Engineer: The target is the Thoeris anti-defense 2-like domain-containing protein from Ligilactobacillus murinus, possibly just one domain of it: MNIQQATRGASLNIQLGMRRKFWRKDKLVLKPTNTQNCTEMYREGKILSSRWNPNAEDLTANDWEVCAINAEENV

The starting binder is a nanobody, numbered sequentially along its chain: EVQLVESGGGLVRAGGSLRLSCAASLRIFSLDNNVAGWFRQDPGKEREFVAAISSDESYTSYPDSVKGRFTISKDNARNAVYLQMNNLKPEDTAVYYCAVFTLNPVTGEWYSYWGQGTQVTVSS

Structure prediction before any mutation:
Amino acid sequence: MNIQQATRGASLNIQLGMRRKFWRKDKLVLKPTNTQNCTEMYREGKILSSRWNPNAEDLTANDWEVCAINAEENV
Amino acid sequence: EVQLVESGGGLVRAGGSLRLSCAASLRIFSLDNNVAGWFRQDPGKEREFVAAISSDESYTSYPDSVKGRFTISKDNARNAVYLQMNNLKPEDTAVYYCAVFTLNPVTGEWYSYWGQGTQVTVSS
């Protein structure tokens, strides 16, 4: 899905976030917010930073997915 | 409209096991761009996340409080999602809800579907 659809999905529940598919191995998940933290970045369910800054490829990507903030990849 | 029905709740002693099932009235768990999950709630509290599984089953997610004890799975042929709960503790006592968050790729709209809940009671 695109970033707009992913952002809307991540906002359905406080435990949901969004990520690029290739971030799965890094256990990296974003939480978009309307707070001063803007989009928060989580690794393994722990806050890593706030105010994530997208690049143009992130804004235009179609490989966004909705997942839980502490999602772990199945093998 | 999609309806989700939970089953498999009940009373169990601490250390016991239960398996919850969530059946859908329509074929929803095999669709792309969904997240299926389990939540739980005590009266007067907010719903707590318990487990989630992606549509392609490539990831699962659990809070630390249940990790290693609970396992989410799904069976697309049976149009159902399961929660295996092992080594149950009194603090696991709650109403357990199945949920599905799904994107309509044509309209770009998200839908949230919730079951009615099933009671799980763990006695010491």

How does it sit?

Analyst: The structures here, and every verdict on binding, are computed rather than measured. The nanobody's CDR3 lies against the target's N-terminal region, with Trp110 and Phe101 meeting at target Leu12. CDR2 runs along the target's C-terminal loop, from Asn70 to Asn74, and also reaches Arg24. CDR1 touches target Met1 and Val66, while framework Phe39 and Phe49 rest on target Asn13 and Gln15.

Engineer: Ala52 in CDR2 only grazes target Ala68. What does Ala52 to Ile do?

Analyst: It is predicted to be harmless, with no real gain, so Ala stays. Ile52 brushes target Leu16 and Ala68, and binder Tyr59 picks up target Glu73. There seems to be room for a larger side chain, but no snug pocket to reward it.

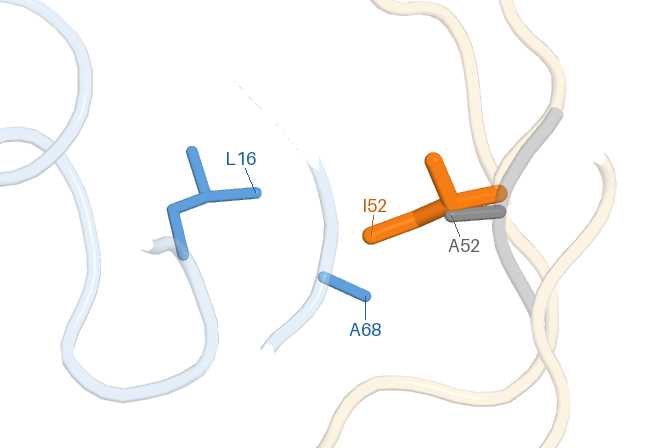
Ala52 to Ile near target Leu16 and Ala68, with the old side chain gray, the new one orange and target residues blue. Each close-up shows one of several predicted models, with close polar atoms joined by dashes; a bond that most other predictions lack is treated as absent in the text.

Engineer: Ser58 in CDR2 hydrogen-bonds to target Arg24 and pairs backbone to backbone with Asn74. How about Ser58 to Trp?

Analyst: Predicted affinity holds about level, and Ser is kept. Trp58 retains the backbone pairing and lies against target Arg24 and Glu73. Binder Thr60 loses its hydrogen bond to target Asn74, and binder Ser61 its contact with target Ala71, so gains and losses may cancel.

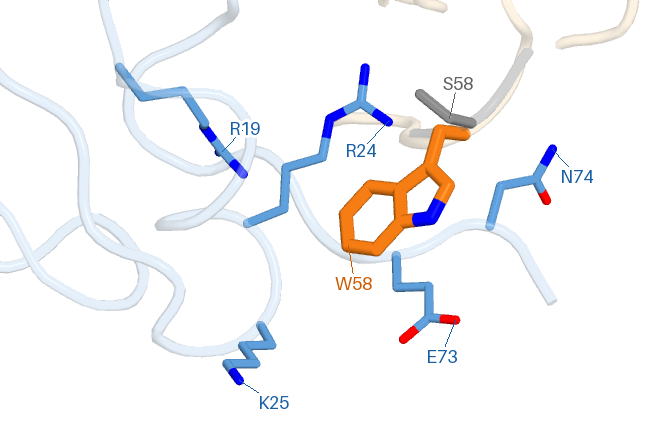
Ser58 to Trp, with target Arg24, Glu73 and Asn74.

Engineer: Asp56, also in CDR2, forms a salt bridge with target Arg24. What happens with Asp56 to Glu?

Analyst: Predicted affinity rises, making this the best design so far. Glu56 keeps the bridge, though it comes near the like charge of target Glu65. Binder Val35 gains target Leu16. Binder Tyr59 trades target Val66 and Cys67 for Arg24 and Glu72, and binder Ser58 lets go of Arg24. The longer side chain may let the loop settle differently while holding the same charge pair.

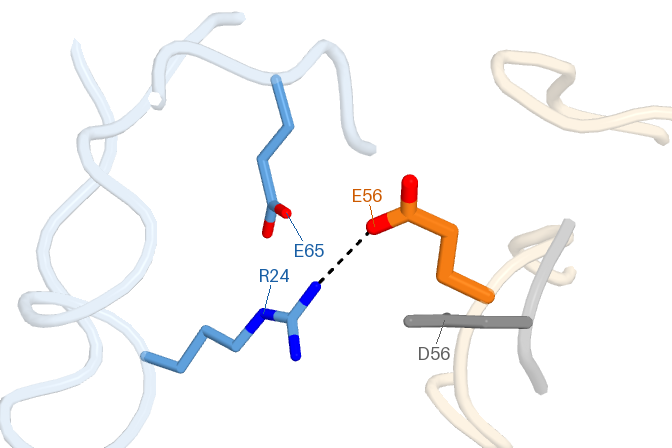
Asp56 to Glu, with target Arg24 and Glu65.

Engineer: In CDR2, Thr60 pairs with the backbone of target Glu72 and both hydrogen-bonds to and rests on Asn74. Ser61 lies against target Asn70. What about Thr60 to Gln together with Ser61 to Thr?

Analyst: That is a large predicted loss, and both changes are dropped. No reliable bound arrangement emerges, so there are no new contacts to read. A longer residue at 60 or a branched one at 61 could disturb the close fit against the target's loop, but the two effects can't be separated.

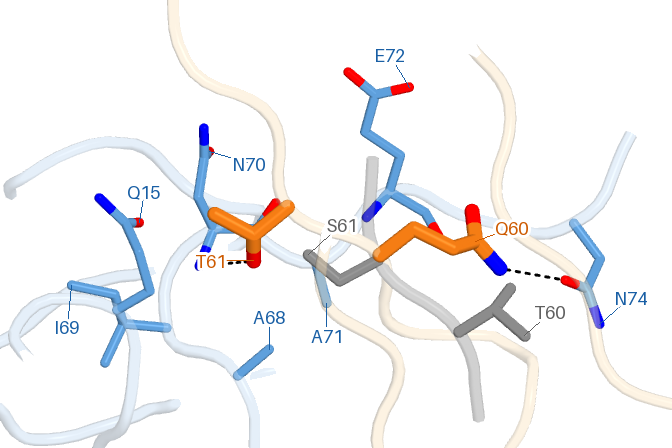
Thr60 to Gln and Ser61 to Thr, with target Asn70, Ala71, Glu72 and Asn74.

Engineer: Over in CDR3, Gly108 makes only glancing contact with target Gln5. How does Gly108 to Asp fare?

Analyst: It is predicted to boost binding and joins Glu56 in the best design so far. Asp108 hydrogen-bonds to target Gln5 and forms a salt bridge with Arg8, while its backbone also hydrogen-bonds to Arg8. A short acidic side chain appears well matched to the amide and the positive charge on this helix.

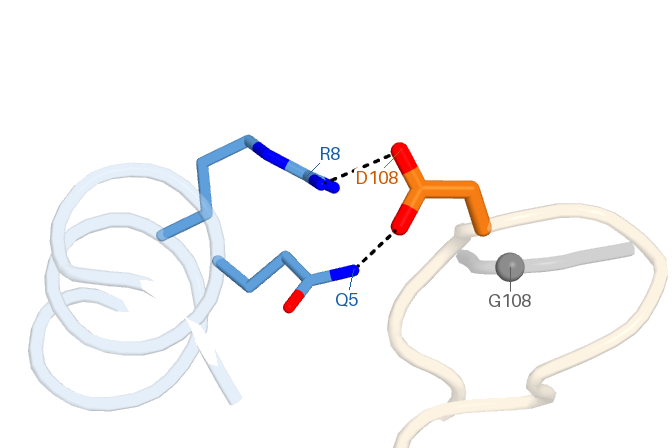
Gly108 to Asp, with target Gln5 and Arg8.

Engineer: Glu56 bridges to target Arg24, and Ser61 hydrogen-bonds to Asn70 while touching Ala71. What follows from Glu56 to Phe with Ser61 to Tyr?

Analyst: Predicted affinity falls, so neither is adopted. Phe56 lies against target Lys21 and Arg24, and binder Glu57 takes over the salt bridge. Tyr61 hydrogen-bonds to target Arg19 and contacts Cys67, Ala68 and Ala71. However, binder Ser58 and Thr60 lose their backbone pairing with the target, and binder Asp64 ends up near the like charge of target Glu72. One or both rings probably push CDR2 out of alignment.

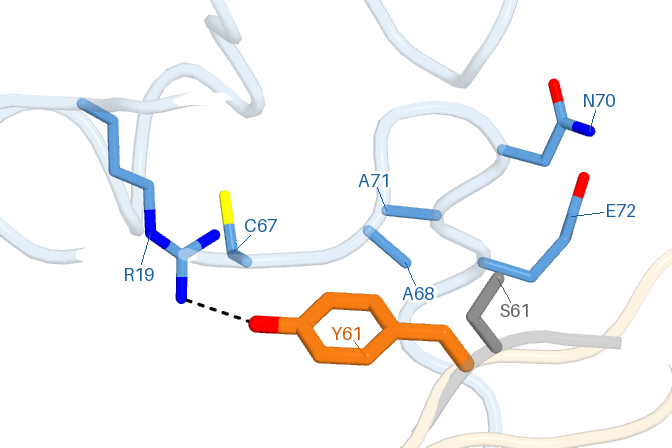
Ser61 to Tyr, with target Arg19, Cys67, Ala68 and Ala71.

Engineer: Tyr59 in CDR2 rests on target Arg24, Glu72 and Glu73, and Ser61 has its bond to Asn70. Suppose we take Tyr59 to Asp and Ser61 to Gly?

Analyst: Predicted affinity is essentially unchanged, and the pair isn't carried forward. Asp59 finds a salt bridge with target Arg19 but sits close to Glu65, while Gly61 just skims Asn70 and Ala71. Binder Glu56 also lies more closely against target Arg24. The new charge pair may offset the lost ring contacts and hydrogen bond.

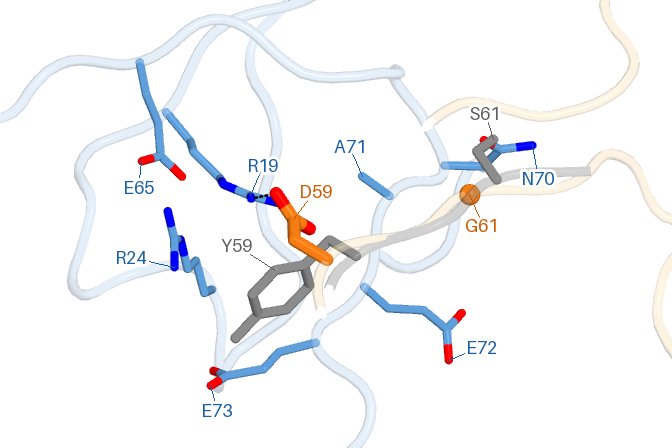
Tyr59 to Asp and Ser61 to Gly, with target Arg19, Glu65, Asn70 and Ala71.

Engineer: Ser58 now holds target Asn74 only through its backbone. What does Ser58 to Gly give?

Analyst: The change is predicted to be neutral, so Ser remains. Gly58 is left in faint contact with target Asn74, and binder Thr60 no longer packs against that residue. With Trp and Gly both tolerated, the side chain at 58 seems to matter little.

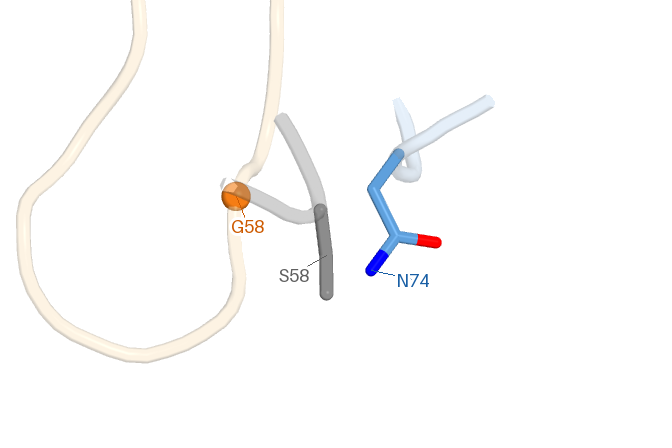
Ser58 to Gly, with target Asn74.

Engineer: Asn33 in CDR1 leans on target Met1. And Asn33 to Asp?

Analyst: Predicted affinity stays much the same, and Asn is retained. Asp33 touches target Met1 just as before. The two side chains have similar shapes, and the added charge finds no evident partner.

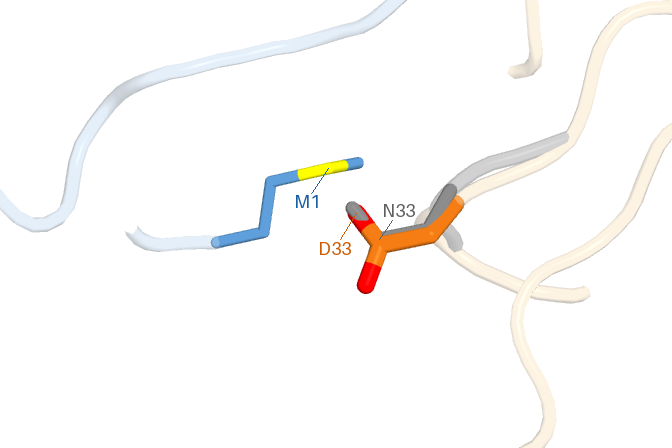
Asn33 to Asp, with target Met1.

Engineer: Ser58 pairs with the backbone of target Asn74. Trp110 in CDR3 contacts target Met1, Arg8, Gly9, Leu12 and Val66, and hydrogen-bonds to the backbone of Gln5. What about Ser58 to Tyr with Trp110 to Glu?

Analyst: Predicted affinity decreases sharply, and both are discarded. The complex has no trustworthy pose. Since position 58 accepts Trp, suspicion falls on 110, where a charged side chain replaces a broad ring on a largely nonpolar patch. That remains an inference, because neither change appears alone.

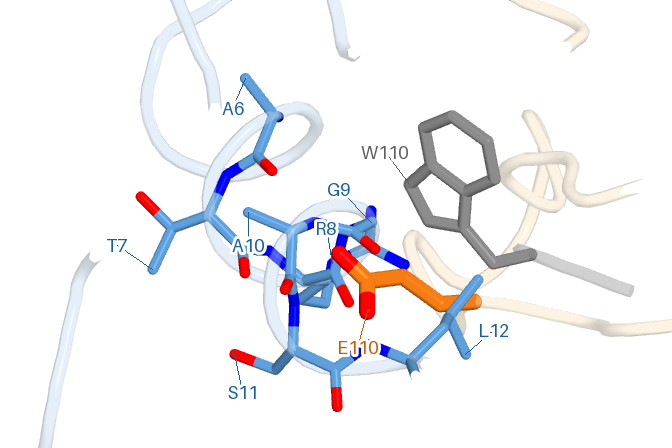
Trp110 to Glu, laid onto the earlier design's pose, with target Arg8, Gly9 and Leu12.

Engineer: At this point Glu57 in CDR2 hardly reaches target Asn74. What comes of Glu57 to Gly?

Analyst: It brings a predicted gain, and Gly57 joins Glu56 and Asp108 in the best design so far. Its backbone hydrogen-bonds to target Asn74. Glycine's flexibility may ease the turn, and removing a negative charge could help near the target's acidic loop.

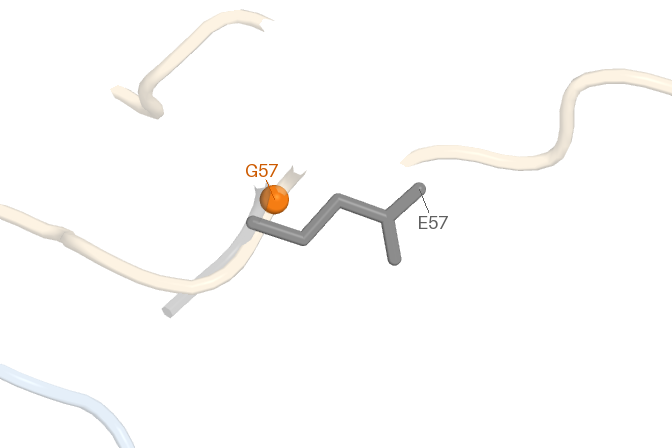
Glu57 to Gly, with no target residue close enough to be drawn.

Engineer: Asp108 has its hydrogen bonds to target Gln5 and Arg8, plus the salt bridge. How does Asp108 to Trp compare?

Analyst: It is predicted to diminish binding, so Asp stays. Trp108 rests on target Gln5, but the polar links are gone, as is binder Gly57's bond to target Asn74. Ring contact apparently can't replace the charge pair.

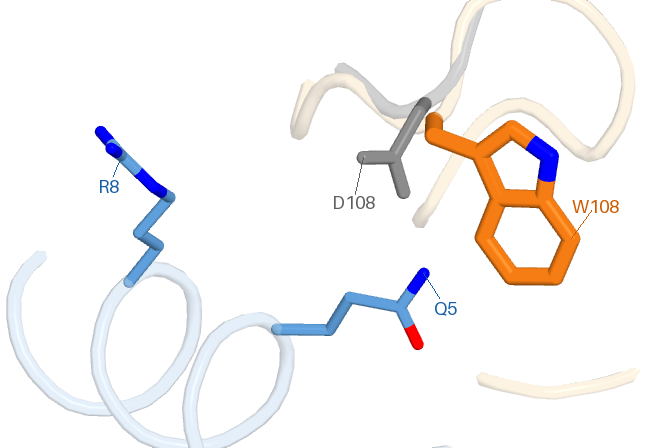
Asp108 to Trp, with target Gln5 and Arg8.

Engineer: Val35 in CDR1 sits against target Leu16 and Val66, and Thr60 holds Glu72 and Asn74. What of Val35 to Ala with Thr60 to Ala?

Analyst: The pair is predicted to be harmful and is set aside. Ala35 scarcely reaches target Val66. Ala60 pairs with the backbone of target Glu73 instead of Glu72 and loses Asn74, which binder Gly57 also releases. Thinner nonpolar contact, the shifted pairing or both could be responsible.

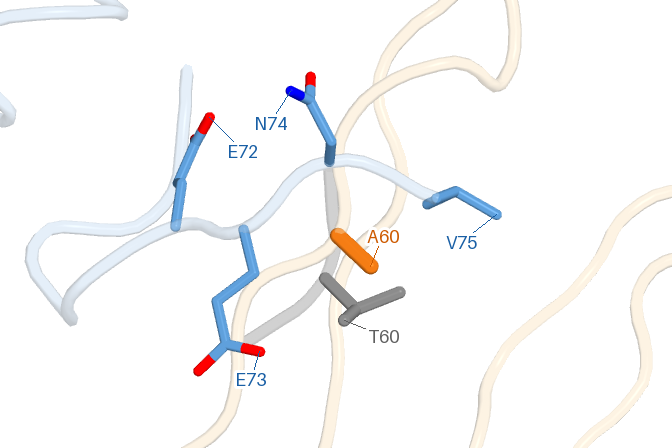
Thr60 to Ala, with target Glu72, Glu73 and Asn74.

Engineer: Phe101 in CDR3 nestles against target Leu12, Asn13 and Leu16. What does Phe101 to Tyr do?

Analyst: Predicted affinity decreases, and Phe is kept. Tyr101 still touches both target leucines and now hydrogen-bonds to Asn13, so the contacts alone don't explain the loss. Perhaps burying a hydroxyl beside leucines costs more than the bond returns.

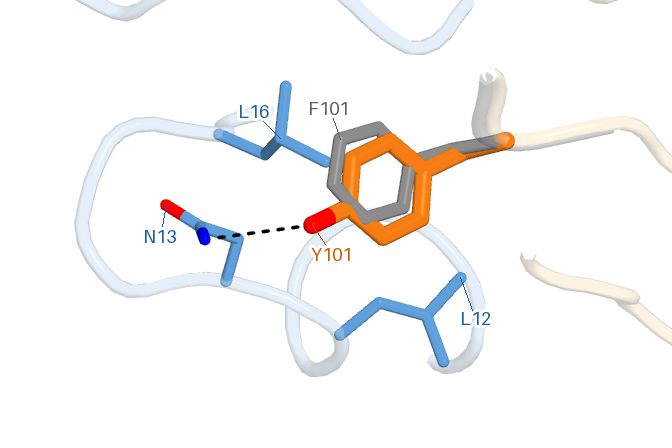
Phe101 to Tyr, with target Leu12, Asn13 and Leu16.

Engineer: Back at Asp108, with its links to target Gln5 and Arg8, what about Asp108 to Tyr?

Analyst: Predicted affinity falls steeply, so Asp remains. Tyr108 merely grazes target Gln5 and makes no link to Arg8. Like Trp, it gives up the salt bridge, and it makes less contact in return. That may be why it fares worse, though the size of the drop is hard to explain from contacts.

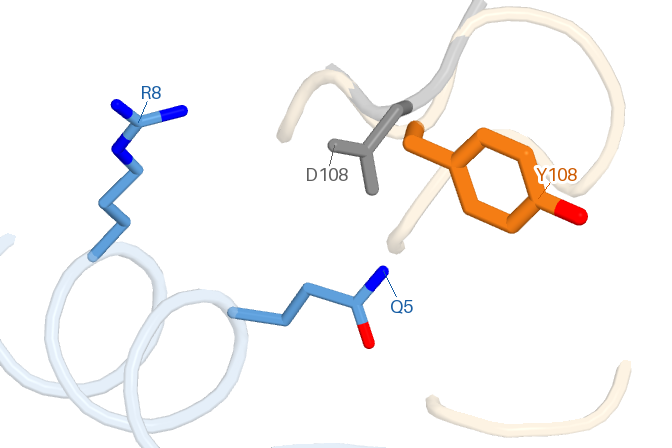
Asp108 to Tyr, with target Gln5 and Arg8.

Engineer: Leu31 in CDR1 has no consistent contact with the target, and Leu103 in CDR3 touches target Met1 and Gln5. What happens with Leu31 to Ser and Leu103 to Phe?

Analyst: Predicted affinity increases, and both changes are carried forward. Ser31 still has no lasting target contact, and Phe103 meets the same Met1 and Gln5. The ring may cover them more fully, or Ser may suit the CDR1 loop better, but neither change can be credited alone.

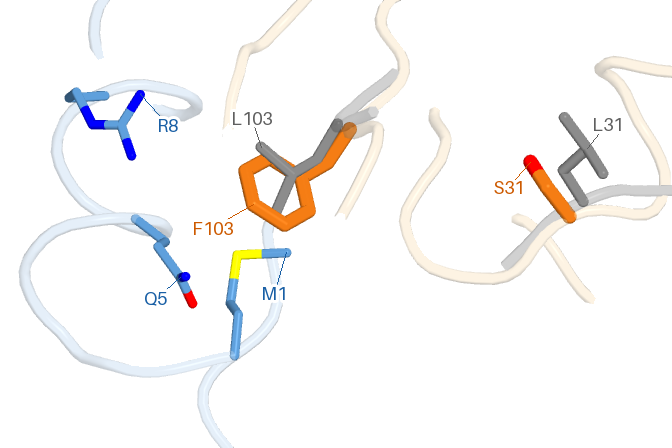
Leu103 to Phe and Leu31 to Ser, with target Met1, Gln5 and Arg8.

Engineer: Which design comes out best overall?

Analyst: That one, combining Leu31 to Ser, Asp56 to Glu, Glu57 to Gly, Leu103 to Phe and Gly108 to Asp. Its interface is modelled with confidence, and its predicted binding is far better than the starting design's. Its sequence is: EVQLVESGGGLVRAGGSLRLSCAASLRIFSSDNNVAGWFRQDPGKEREFVAAISSEGSYTSYPDSVKGRFTISKDNARNAVYLQMNNLKPEDTAVYYCAVFTFNPVTDEWYSYWGQGTQVTVSS

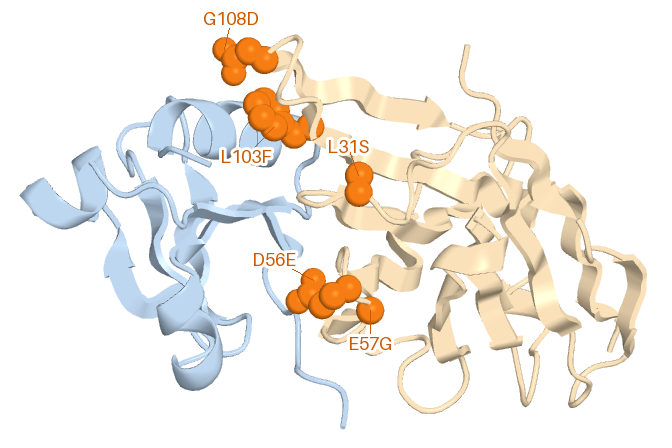
The whole final complex, with the target pale blue, the binder pale orange and side chains that differ from the start as orange spheres.

Engineer: So what does this target want from a binder?

Analyst: The predictions favor nonpolar cover over target Met1, Leu12, Leu16 and Val66, supplied by binder Trp110, Phe101, Phe103 and Val35, though of these only Phe101 is changed in isolation. They favor acidic partners for the target's arginines: Asp at binder position 108 for Arg8, and Glu at 56 for Arg24. Along the target's C-terminal loop, they favor Gly at binder position 57, Thr at 60 and a small residue at 61, with the backbone pairing to target Glu72 and Asn74 intact. Binder positions 33, 52 and 58 appear tolerant.

They argue against aromatic rings at 108 and a hydroxyl on the ring at 101. Less certainly, since the evidence comes from paired changes, they argue against a charge at 110, trimming 35 and 60, or adding bulk at 56, 60 and 61.